The target is a YopX protein domain-containing protein from Capnocytophaga, and the sequence shown may be a single domain of it.

Target sequence: MSIINKIWKTEEKKLPCTNCIVFGNDNVIILDFVTYYESNTKKSSAEISPLCDTTISSILKYNPCENWVWVDIWNELIADGKQKFVCGEGSYGNEGFVACEDLEGNLIWGMFFDQTNPIAELKIIDNILIGITEHRESQIEINLKDITDIKFIIYDRD

Starting binder, a 66-residue minibinder: GEVIRIPLAEFADIMKELGLRPYPKRFPVAIVKEDDDDDDDDIVVISSSNASILIFDQIKDYVERR

In silico complex, binder last:
Amino acid sequence: MSIINKIWKTEEKKLPCTNCIVFGNDNVIILDFVTYYESNTKKSSAEISPLCDTTISSILKYNPCENWVWVDIWNELIADGKQKFVCGEGSYGNEGFVACEDLEGNLIWGMFFDQTNPIAELKIIDNILIGITEHRESQIEINLKDITDIKFIIYDRD
Amino acid sequence: GEVIRIPLAEFADIMKELGLRPYPKRFPVAIVKEDDDDDDDDIVVISSSNASILIFDQIKDYVERR
């Protein structure tokens, strides 16, 4: 059993404490998360992009302290009898996560975001997993055909 | 912000030692040429403002202990 699944299959679920995708085999993609404000339109936008690959073993070896964030599940969505998606909050109020489990509760992949706010609701439209944030102010969009294709959409309302 | 300076010739080996595989077009590095007449190595500069804090600290600790 991988290191991440030894942790994930407990009551105290954790993810690496950085913007990332972690896979059930301990592979990790580190993500960049950048927010833009365009003064002409008065709109905020964000770009999420992969930076590098690493592993849980490398993270633990070279970062002996403070490399985990506890996550709490707020909601779930079961997709067509093969996968379960979960979402919720990290340890701080501006953090969010989304994860995908098999039917045995093993982590297939997990994503931690340090600035989305908690993700309160999930839905799927046309192979896009959509996570709506706590106050319905934004959404995370994950392309289920290529999970490195991630968008964070900040709504204009409010 | 805080920066790390690595000789370009050593960059790939350091990443491999740390178990990191950077995406060349995305990983936020700058290459700085030394202004001198000798066979100088170019320098890779990594800024804490442009990289994951976790990865930046990992690279910093390795470079400082060599």

The site comprises a strand running from Ser49 to Thr55, the strand residues Ile29 and Ile30, a helix bearing Ser58 to Tyr62, and loops around Thr18 and Pro64. All structures and binding effects here are predicted by computer, not measured in a laboratory. Mutations are always in the binder, and each trial is compared with the template, the best design up to that point.

## Trial 1

Problem: Loop residue Gly19 hydrogen-bonds through its backbone to target Thr54, while Leu54, in the binder's second helix, rests against target Ile59, Asn63 and Asn67. Is changing glycine 19 to proline and leucine 54 to lysine harmful or helpful?

Solution: Very harmful, the prediction suggests, and no reliable bound structure emerges. Proline may distort the loop, and lysine brings charge to a partly nonpolar patch. Either could be responsible.

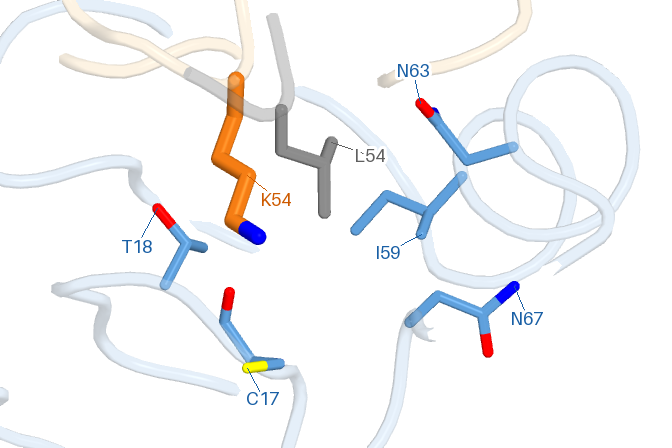
Leucine 54 to lysine, laid onto the earlier pose near target Ile59, Asn63 and Asn67, with the old side chain gray, the new one orange and target residues blue. Only one of the repeated predictions is pictured each time, with dashes for its possible hydrogen bonds; the text counts only contacts that most of the models share.

## Trial 2

Problem: Loop residue Arg21 meets target Asp53 through packing, a salt bridge and a backbone-to-backbone hydrogen bond. Binder Leu54 still lies against target Ile59, Asn63 and Asn67. Could you say whether arginine 21 to tyrosine with leucine 54 to serine is favourable?

Solution: No, it is predicted to be unfavourable, and the binder's placement is uncertain. Tyrosine cannot form a salt bridge and serine offers little packing surface, but their effects cannot be separated.

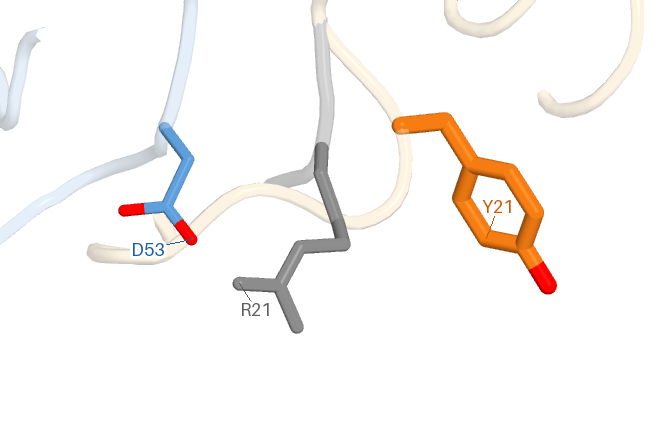
Arginine 21 to tyrosine, laid onto the earlier pose beside target Asp53.

## Trial 3

Problem: Loop residue Arg26 lies against target Ser49. Label arginine 26 to threonine as a gain, a loss or neutral for binding.

Solution: A predicted gain, and this becomes the template. Thr26 hydrogen-bonds to the backbone of target Pro50, so a short polar side chain probably anchors the loop better than a long, flexible one. Elsewhere, binder Ile55 picks up target Cys52, while binder Leu54 leaves target Ile59.

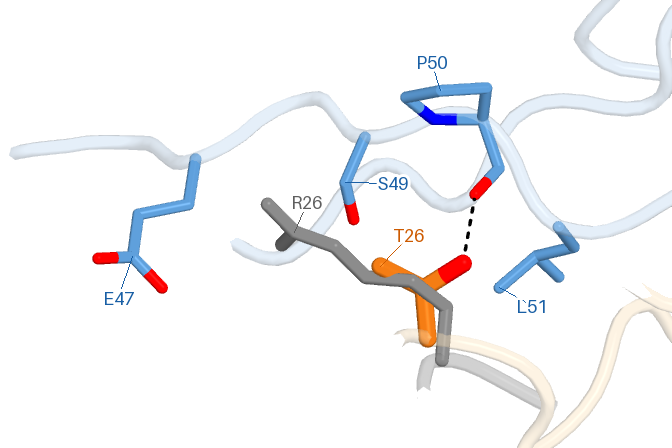
Arginine 26 to threonine, near target Ser49 and Pro50.

## Trial 4

Problem: Loop residue Tyr23 covers target Pro50 to Asp53, pairs backbones with Leu51 and hydrogen-bonds to Asp53. Asp57, in the binder's second helix, has no consistent partner. What is your verdict on tyrosine 23 to glycine with aspartate 57 to arginine: a help, a hindrance or neither?

Solution: A major hindrance in the prediction, leaving no dependable pose. Glycine removes a broad contact surface and loosens the loop, a plausible cause, though the arginine may contribute.

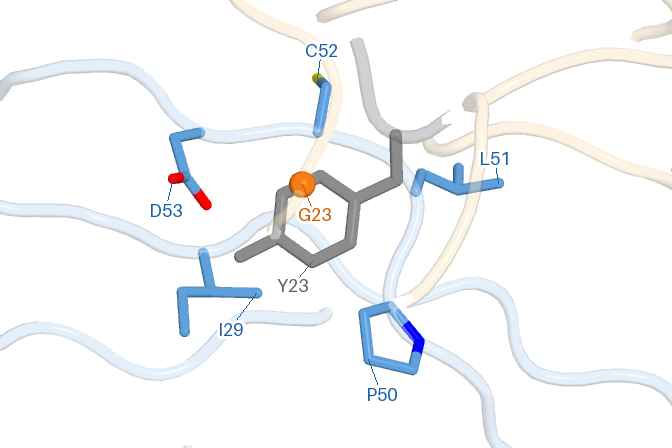
Tyrosine 23 to glycine, beside target Pro50, Leu51, Cys52 and Asp53.

## Trial 5

Problem: In the binder's loop, Leu20 grazes target Cys52, Asp53 and Thr54, and Phe27 sits on target Leu51 and Cys52. Choose one label for leucine 20 to glutamine with phenylalanine 27 to histidine: beneficial, detrimental or neutral.

Solution: Strongly detrimental, as modelled, and the complex cannot be placed with confidence. Both mutations add polarity near target Cys52, which suggests that this patch prefers hydrophobic cover.

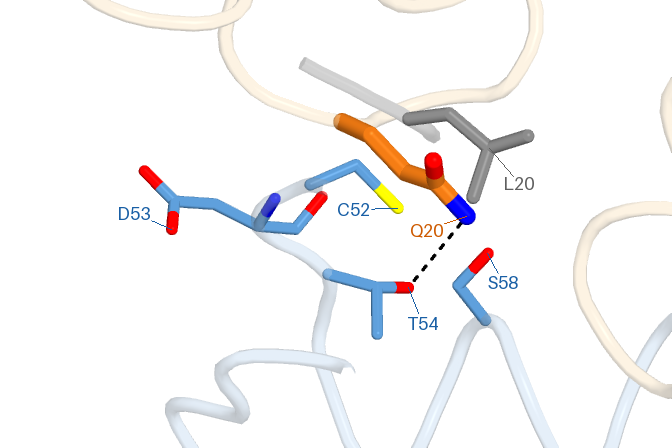
Leucine 20 to glutamine, near target Cys52, Asp53 and Thr54.

## Trial 6

Problem: Glu17, in the binder's first helix, hydrogen-bonds through its backbone to target Tyr62. Does glutamate 17 to aspartate lose or gain affinity?

Solution: Neither gain nor loss is predicted, so the template stays. The bond survives, as one would expect of a backbone contact, and binder Gln58 additionally touches target Asn63.

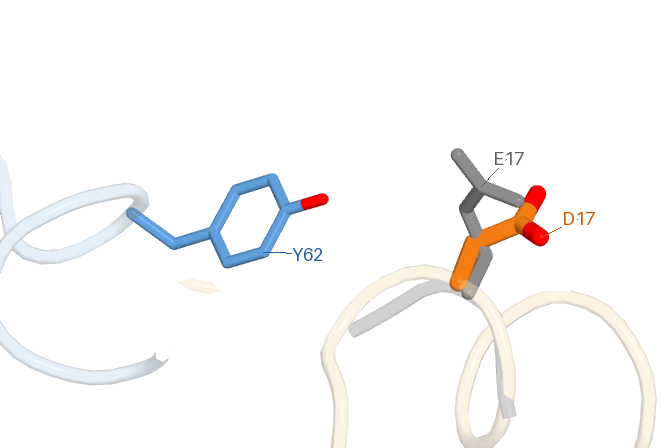
Glutamate 17 to aspartate, beside target Tyr62.

## Trial 7

Problem: Leu18, in the first helix, leans on target Tyr62, and loop residue Leu20 only brushes target Cys52 to Thr54. Is leucine 18 to valine with leucine 20 to isoleucine harmful or helpful?

Solution: Helpful, according to the prediction, and both are carried forward. Val18 keeps the tyrosine contact, and Ile20 settles onto target Cys52. Binder Pro28 now meets target Leu51, while binder Gln58 touches target Ser58 and hydrogen-bonds to target Thr54. The branched hydrophobic pair seems to fit more snugly, though neither can be credited alone.

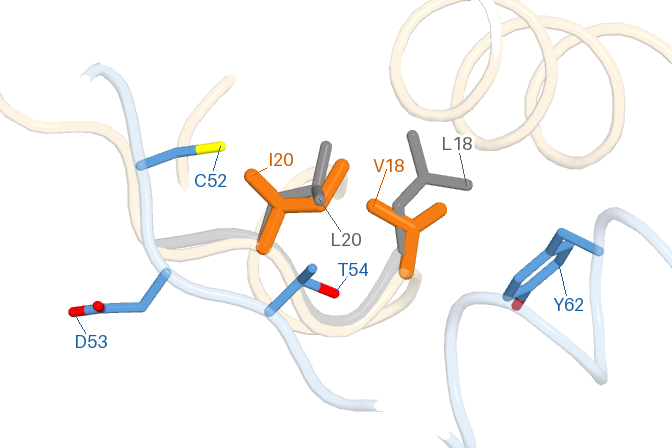
Leucine 18 to valine and leucine 20 to isoleucine, near target Cys52 and Tyr62.

## Trial 8

Problem: Binder Tyr23 lies along target Pro50 to Asp53 and hydrogen-bonds to the aspartate. The binder's own Tyr62, in its second helix, skims the target's Tyr62. Is tyrosine 23 to phenylalanine with tyrosine 62 to valine a favourable change?

Solution: No, it is computed to be unfavourable. Phe23 retains the packing and backbone pairing but lacks the hydroxyl that bonds to target Asp53. Val62 packs against target Tyr62, while binder Val18 loses that contact and binder Gln58 loses its bond to target Thr54. The missing hydroxyl may matter, but so may these shifts.

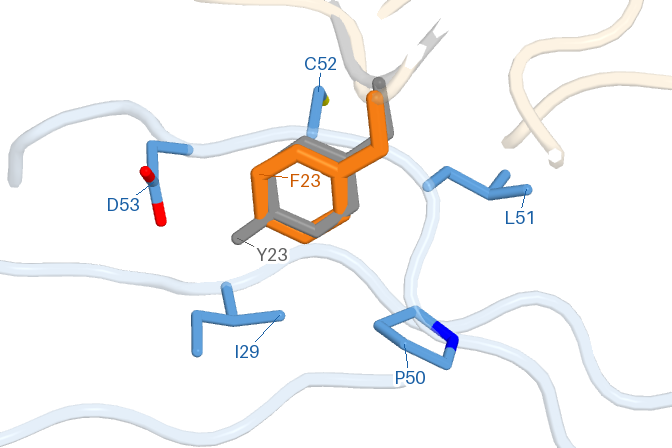
Tyrosine 23 to phenylalanine, along target Pro50 to Asp53.

## Trial 9

Problem: Loop residue Pro22 makes only glancing contact with target Leu51 and Cys52. Label proline 22 to valine as a gain, a loss or neutral.

Solution: A large predicted loss. Valine touches the same residues just as lightly, and binder Val18 even gains a backbone hydrogen bond to target Ser58, so contacts do not explain it. Proline may hold the loop in shape between residues 21 and 23, which both pair with the target's strand.

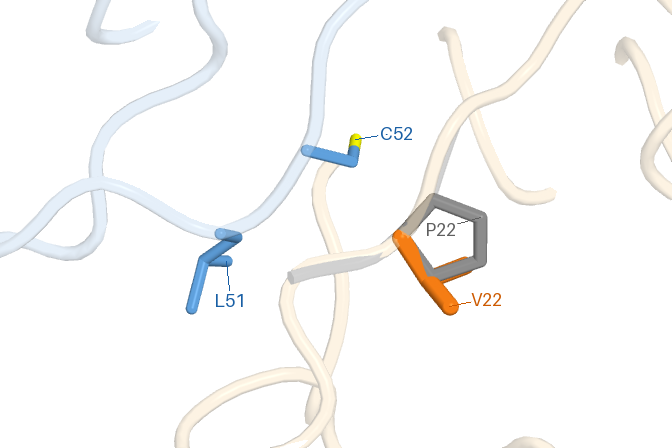
Proline 22 to valine, near target Leu51 and Cys52.

## Trial 10

Problem: Binder Tyr23 still spans target Pro50 to Asp53, hydrogen-bonding to Asp53 and to the backbone of Leu51. Is tyrosine 23 to arginine a help, a hindrance or neither?

Solution: A hindrance, by prediction. Arg23 keeps the backbone pairing and the packing on target Pro50 to Cys52, and forms a salt bridge with Asp53 without packing against it. Binder Gln58 also loses target Thr54 and Ser58. In this template, the charge pair apparently fails to repay those losses.

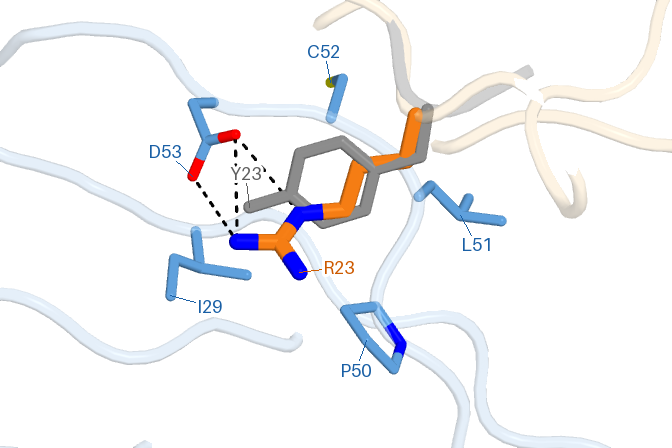
Tyrosine 23 to arginine, beside target Pro50, Leu51, Cys52 and Asp53.

## Trial 11

Problem: In the second helix, binder Leu54 touches target Thr18, Asn63 and Asn67, with a backbone hydrogen bond to Asn63. Binder Gln58 bonds to target Thr54 and lies against target Ser58 and Tyr62. Is leucine 54 to valine with glutamine 58 to methionine beneficial, detrimental or neutral?

Solution: Beneficial, as predicted, and the pair enters the template. Val54 contacts target Thr18 and Ile59, and Met58 spreads over target Ser58, Ile59 and Tyr62. Binder Ile55 takes over target Leu51 from binder Phe27. Hydrophobic packing around target Ile59 plausibly outweighs the lost hydrogen bonds.

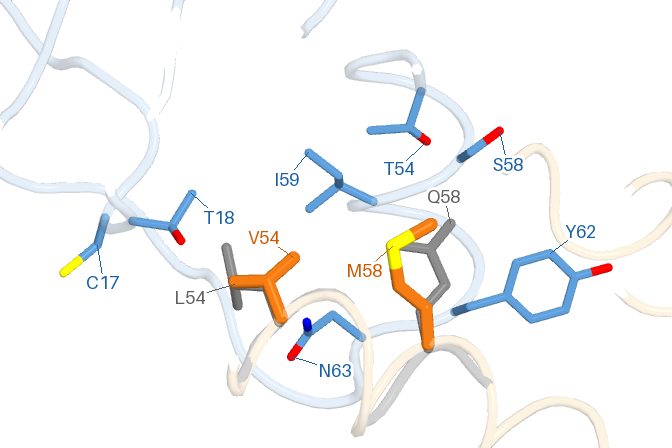
Leucine 54 to valine and glutamine 58 to methionine, near target Thr18, Ser58, Ile59 and Tyr62.

## Trial 12

Problem: Binder Tyr23 covers target Pro50 to Asp53, and Asp61, in the second helix, rests on target Tyr62. Does tyrosine 23 to arginine with aspartate 61 to threonine lose or gain affinity?

Solution: It gains predicted affinity, and both mutations are kept. Arg23 again forms a salt bridge with target Asp53. Thr61 stays against target Tyr62 and adds a hydrogen bond to its backbone, while binder Val54 and Met58 both reach target Asn63. Since the arginine alone fared worse in trial 10, threonine may supply the benefit, but the template has also changed since then.

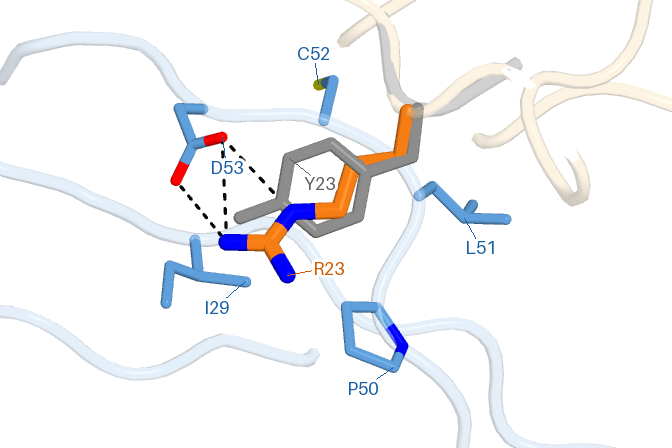
Tyrosine 23 to arginine, along target Pro50 to Asp53.

## Trial 13

Problem: Binder Val18 now only skims target Ser58 and Tyr62, and binder Thr26 bonds to the backbone of target Pro50. Is valine 18 to asparagine with threonine 26 to alanine harmful or helpful?

Solution: Very harmful in the prediction, with no trustworthy pose. Alanine lacks the hydroxyl gained in trial 3, and asparagine makes a hydrophobic helix position polar. Either or both could unseat the binder.

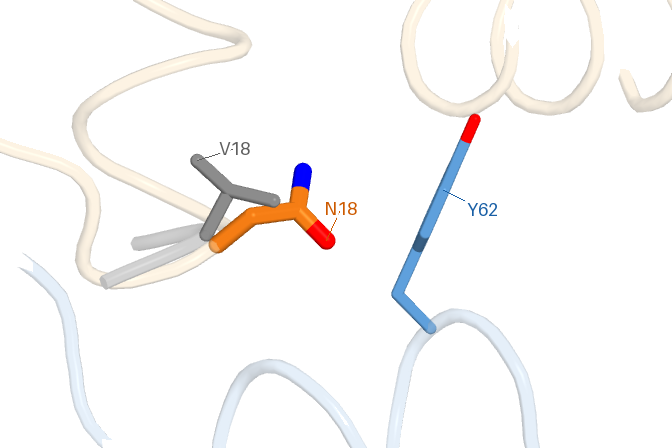
Valine 18 to asparagine, near target Tyr62.

## Trial 14

Problem: Phe11, in the first helix, has no lasting target contact. Ile55, in the second, nestles against target Ile30, Leu51 and Cys52. Would phenylalanine 11 to leucine with isoleucine 55 to threonine favour binding?

Solution: No, the modelled effect is unfavourable. Thr55 keeps only target Ile30, although binder Phe27 regains target Leu51. A smaller, polar residue probably fills this hydrophobic patch poorly. Leu11 stays off the target but could affect the binder's own packing.

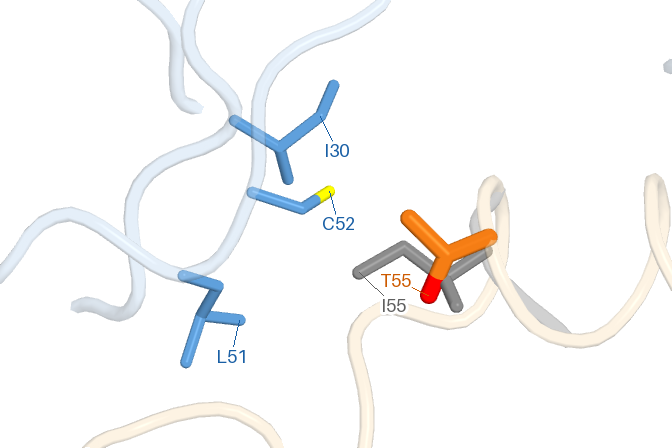
Isoleucine 55 to threonine, near target Ile30, Leu51 and Cys52.

## Trial 15

Problem: Binder Arg21 packs against target Asp53, forms a salt bridge with it and pairs with its backbone. Label arginine 21 to threonine as a gain, a loss or neutral.

Solution: Neutral, as computed, so the arginine stays. Thr21 keeps only the backbone hydrogen bond. The salt bridge therefore seems dispensable here, perhaps because binder Arg23 also pairs with target Asp53.

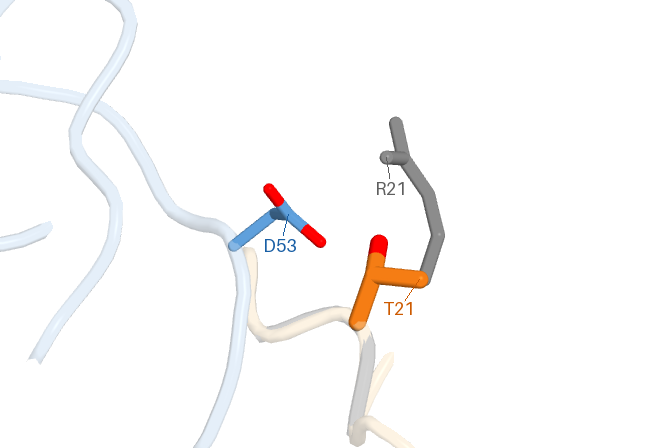
Arginine 21 to threonine, beside target Asp53.

## Trial 16

Problem: Binder Arg21 engages target Asp53 as before, and binder Asp57 now rests on target Pro64. What is your verdict on arginine 21 to threonine with aspartate 57 to asparagine?

Solution: Neither help nor hindrance is predicted, and the template stands. Thr21 again keeps its backbone bond. Asn57 stays on target Pro64 and adds a hydrogen bond to target Asn63, which appears to bring little, given that the threonine alone is neutral.

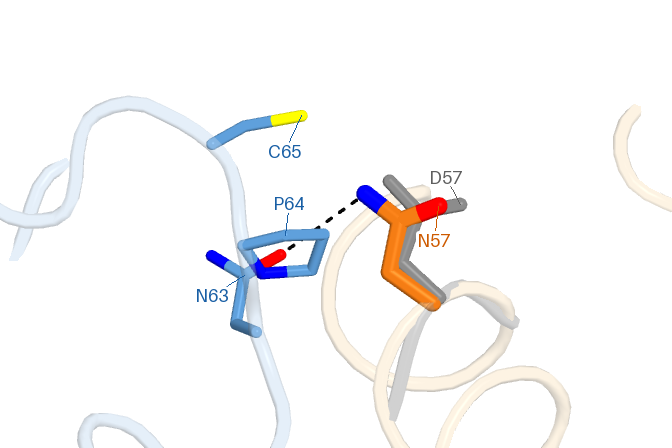
Aspartate 57 to asparagine, near target Asn63 and Pro64.

## Trial 17

Problem: Neither Val45, in the binder's third strand, nor loop residue Asn50 has a steady partner on the target. Choose a label for valine 45 to alanine with asparagine 50 to serine: beneficial, detrimental or neutral.

Solution: Neutral in the prediction, and neither is kept. The new residues also stay clear of the target, and the fold seems to tolerate them.

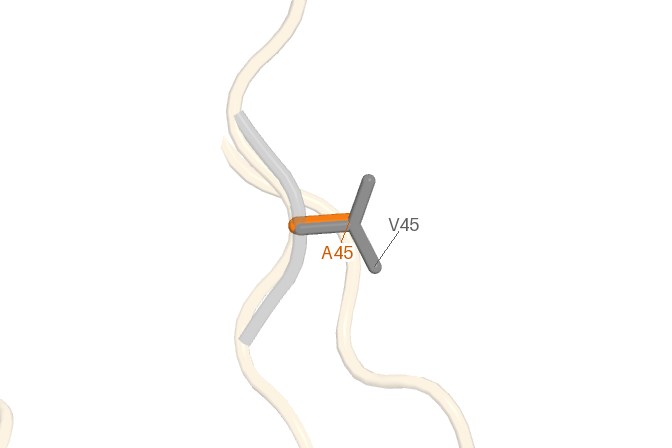
Valine 45 to alanine, with no target residue close enough to be drawn.

## Trial 18

Problem: Binder Pro22 brushes target Leu51 and Cys52, and binder Asp57 touches target Pro64. Does proline 22 to valine with aspartate 57 to leucine lose or gain affinity?

Solution: It is predicted to lose affinity. Val22 still only brushes the strand, and Leu57 contacts target Cys65 instead of Pro64. Binder Ser52 gains a hydrogen bond to target Thr18, while binder Val54 loses target Asn63. Trial 9 makes the loss of proline the likelier cause.

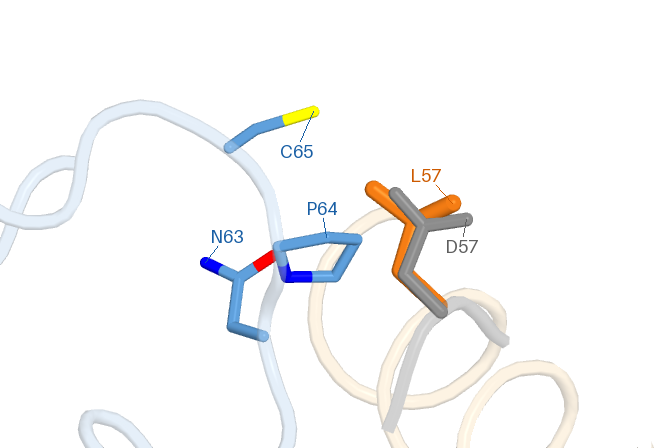
Aspartate 57 to leucine, near target Pro64 and Cys65.

## What the target wants

The best design comes from trial 12. It is predicted to bind far better than the start, with a confidently modelled interface, and its mutations give it Val18, Ile20, Arg23, Thr26, Val54, Met58 and Thr61.

Final sequence: GEVIRIPLAEFADIMKEVGIRPRPKTFPVAIVKEDDDDDDDDIVVISSSNASIVIFDMIKTYVERR

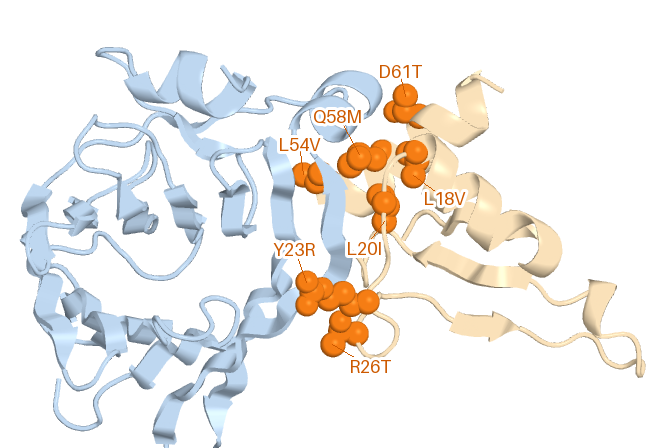
The whole final complex, with the target pale blue, the binder pale orange and side chains that differ from the start as orange spheres.

The predictions favor a binder loop that follows the target's strand, with backbone hydrogen bonds from Gly19, Arg21 and Arg23 to target Thr54, Asp53 and Leu51 respectively. They favor proline at binder position 22, threonine at 26 to reach the target backbone, and hydrophobic residues at 20 and 27 over target Cys52. Position 23 appears to need a large side chain that can bond to target Asp53, with arginine succeeding only alongside changes in the second helix. Position 21 accepts either arginine or threonine.

On that helix, the predictions favor hydrophobic side chains: Ile55 against target Ile30, Leu51 and Cys52, Val54 by target Thr18 and Asn63, and Met58 across target Ser58, Ile59 and Tyr62. Binder Thr61 adds a bond to the backbone of that tyrosine.

The clearest thing to avoid is replacing binder Pro22 with valine. Stripping the side chain from 23 or the hydroxyl from 26, putting proline at 19, and placing polar residues at 18, 20, 27, 54 or 55 also accompany predicted losses, although each is tested only with a second mutation.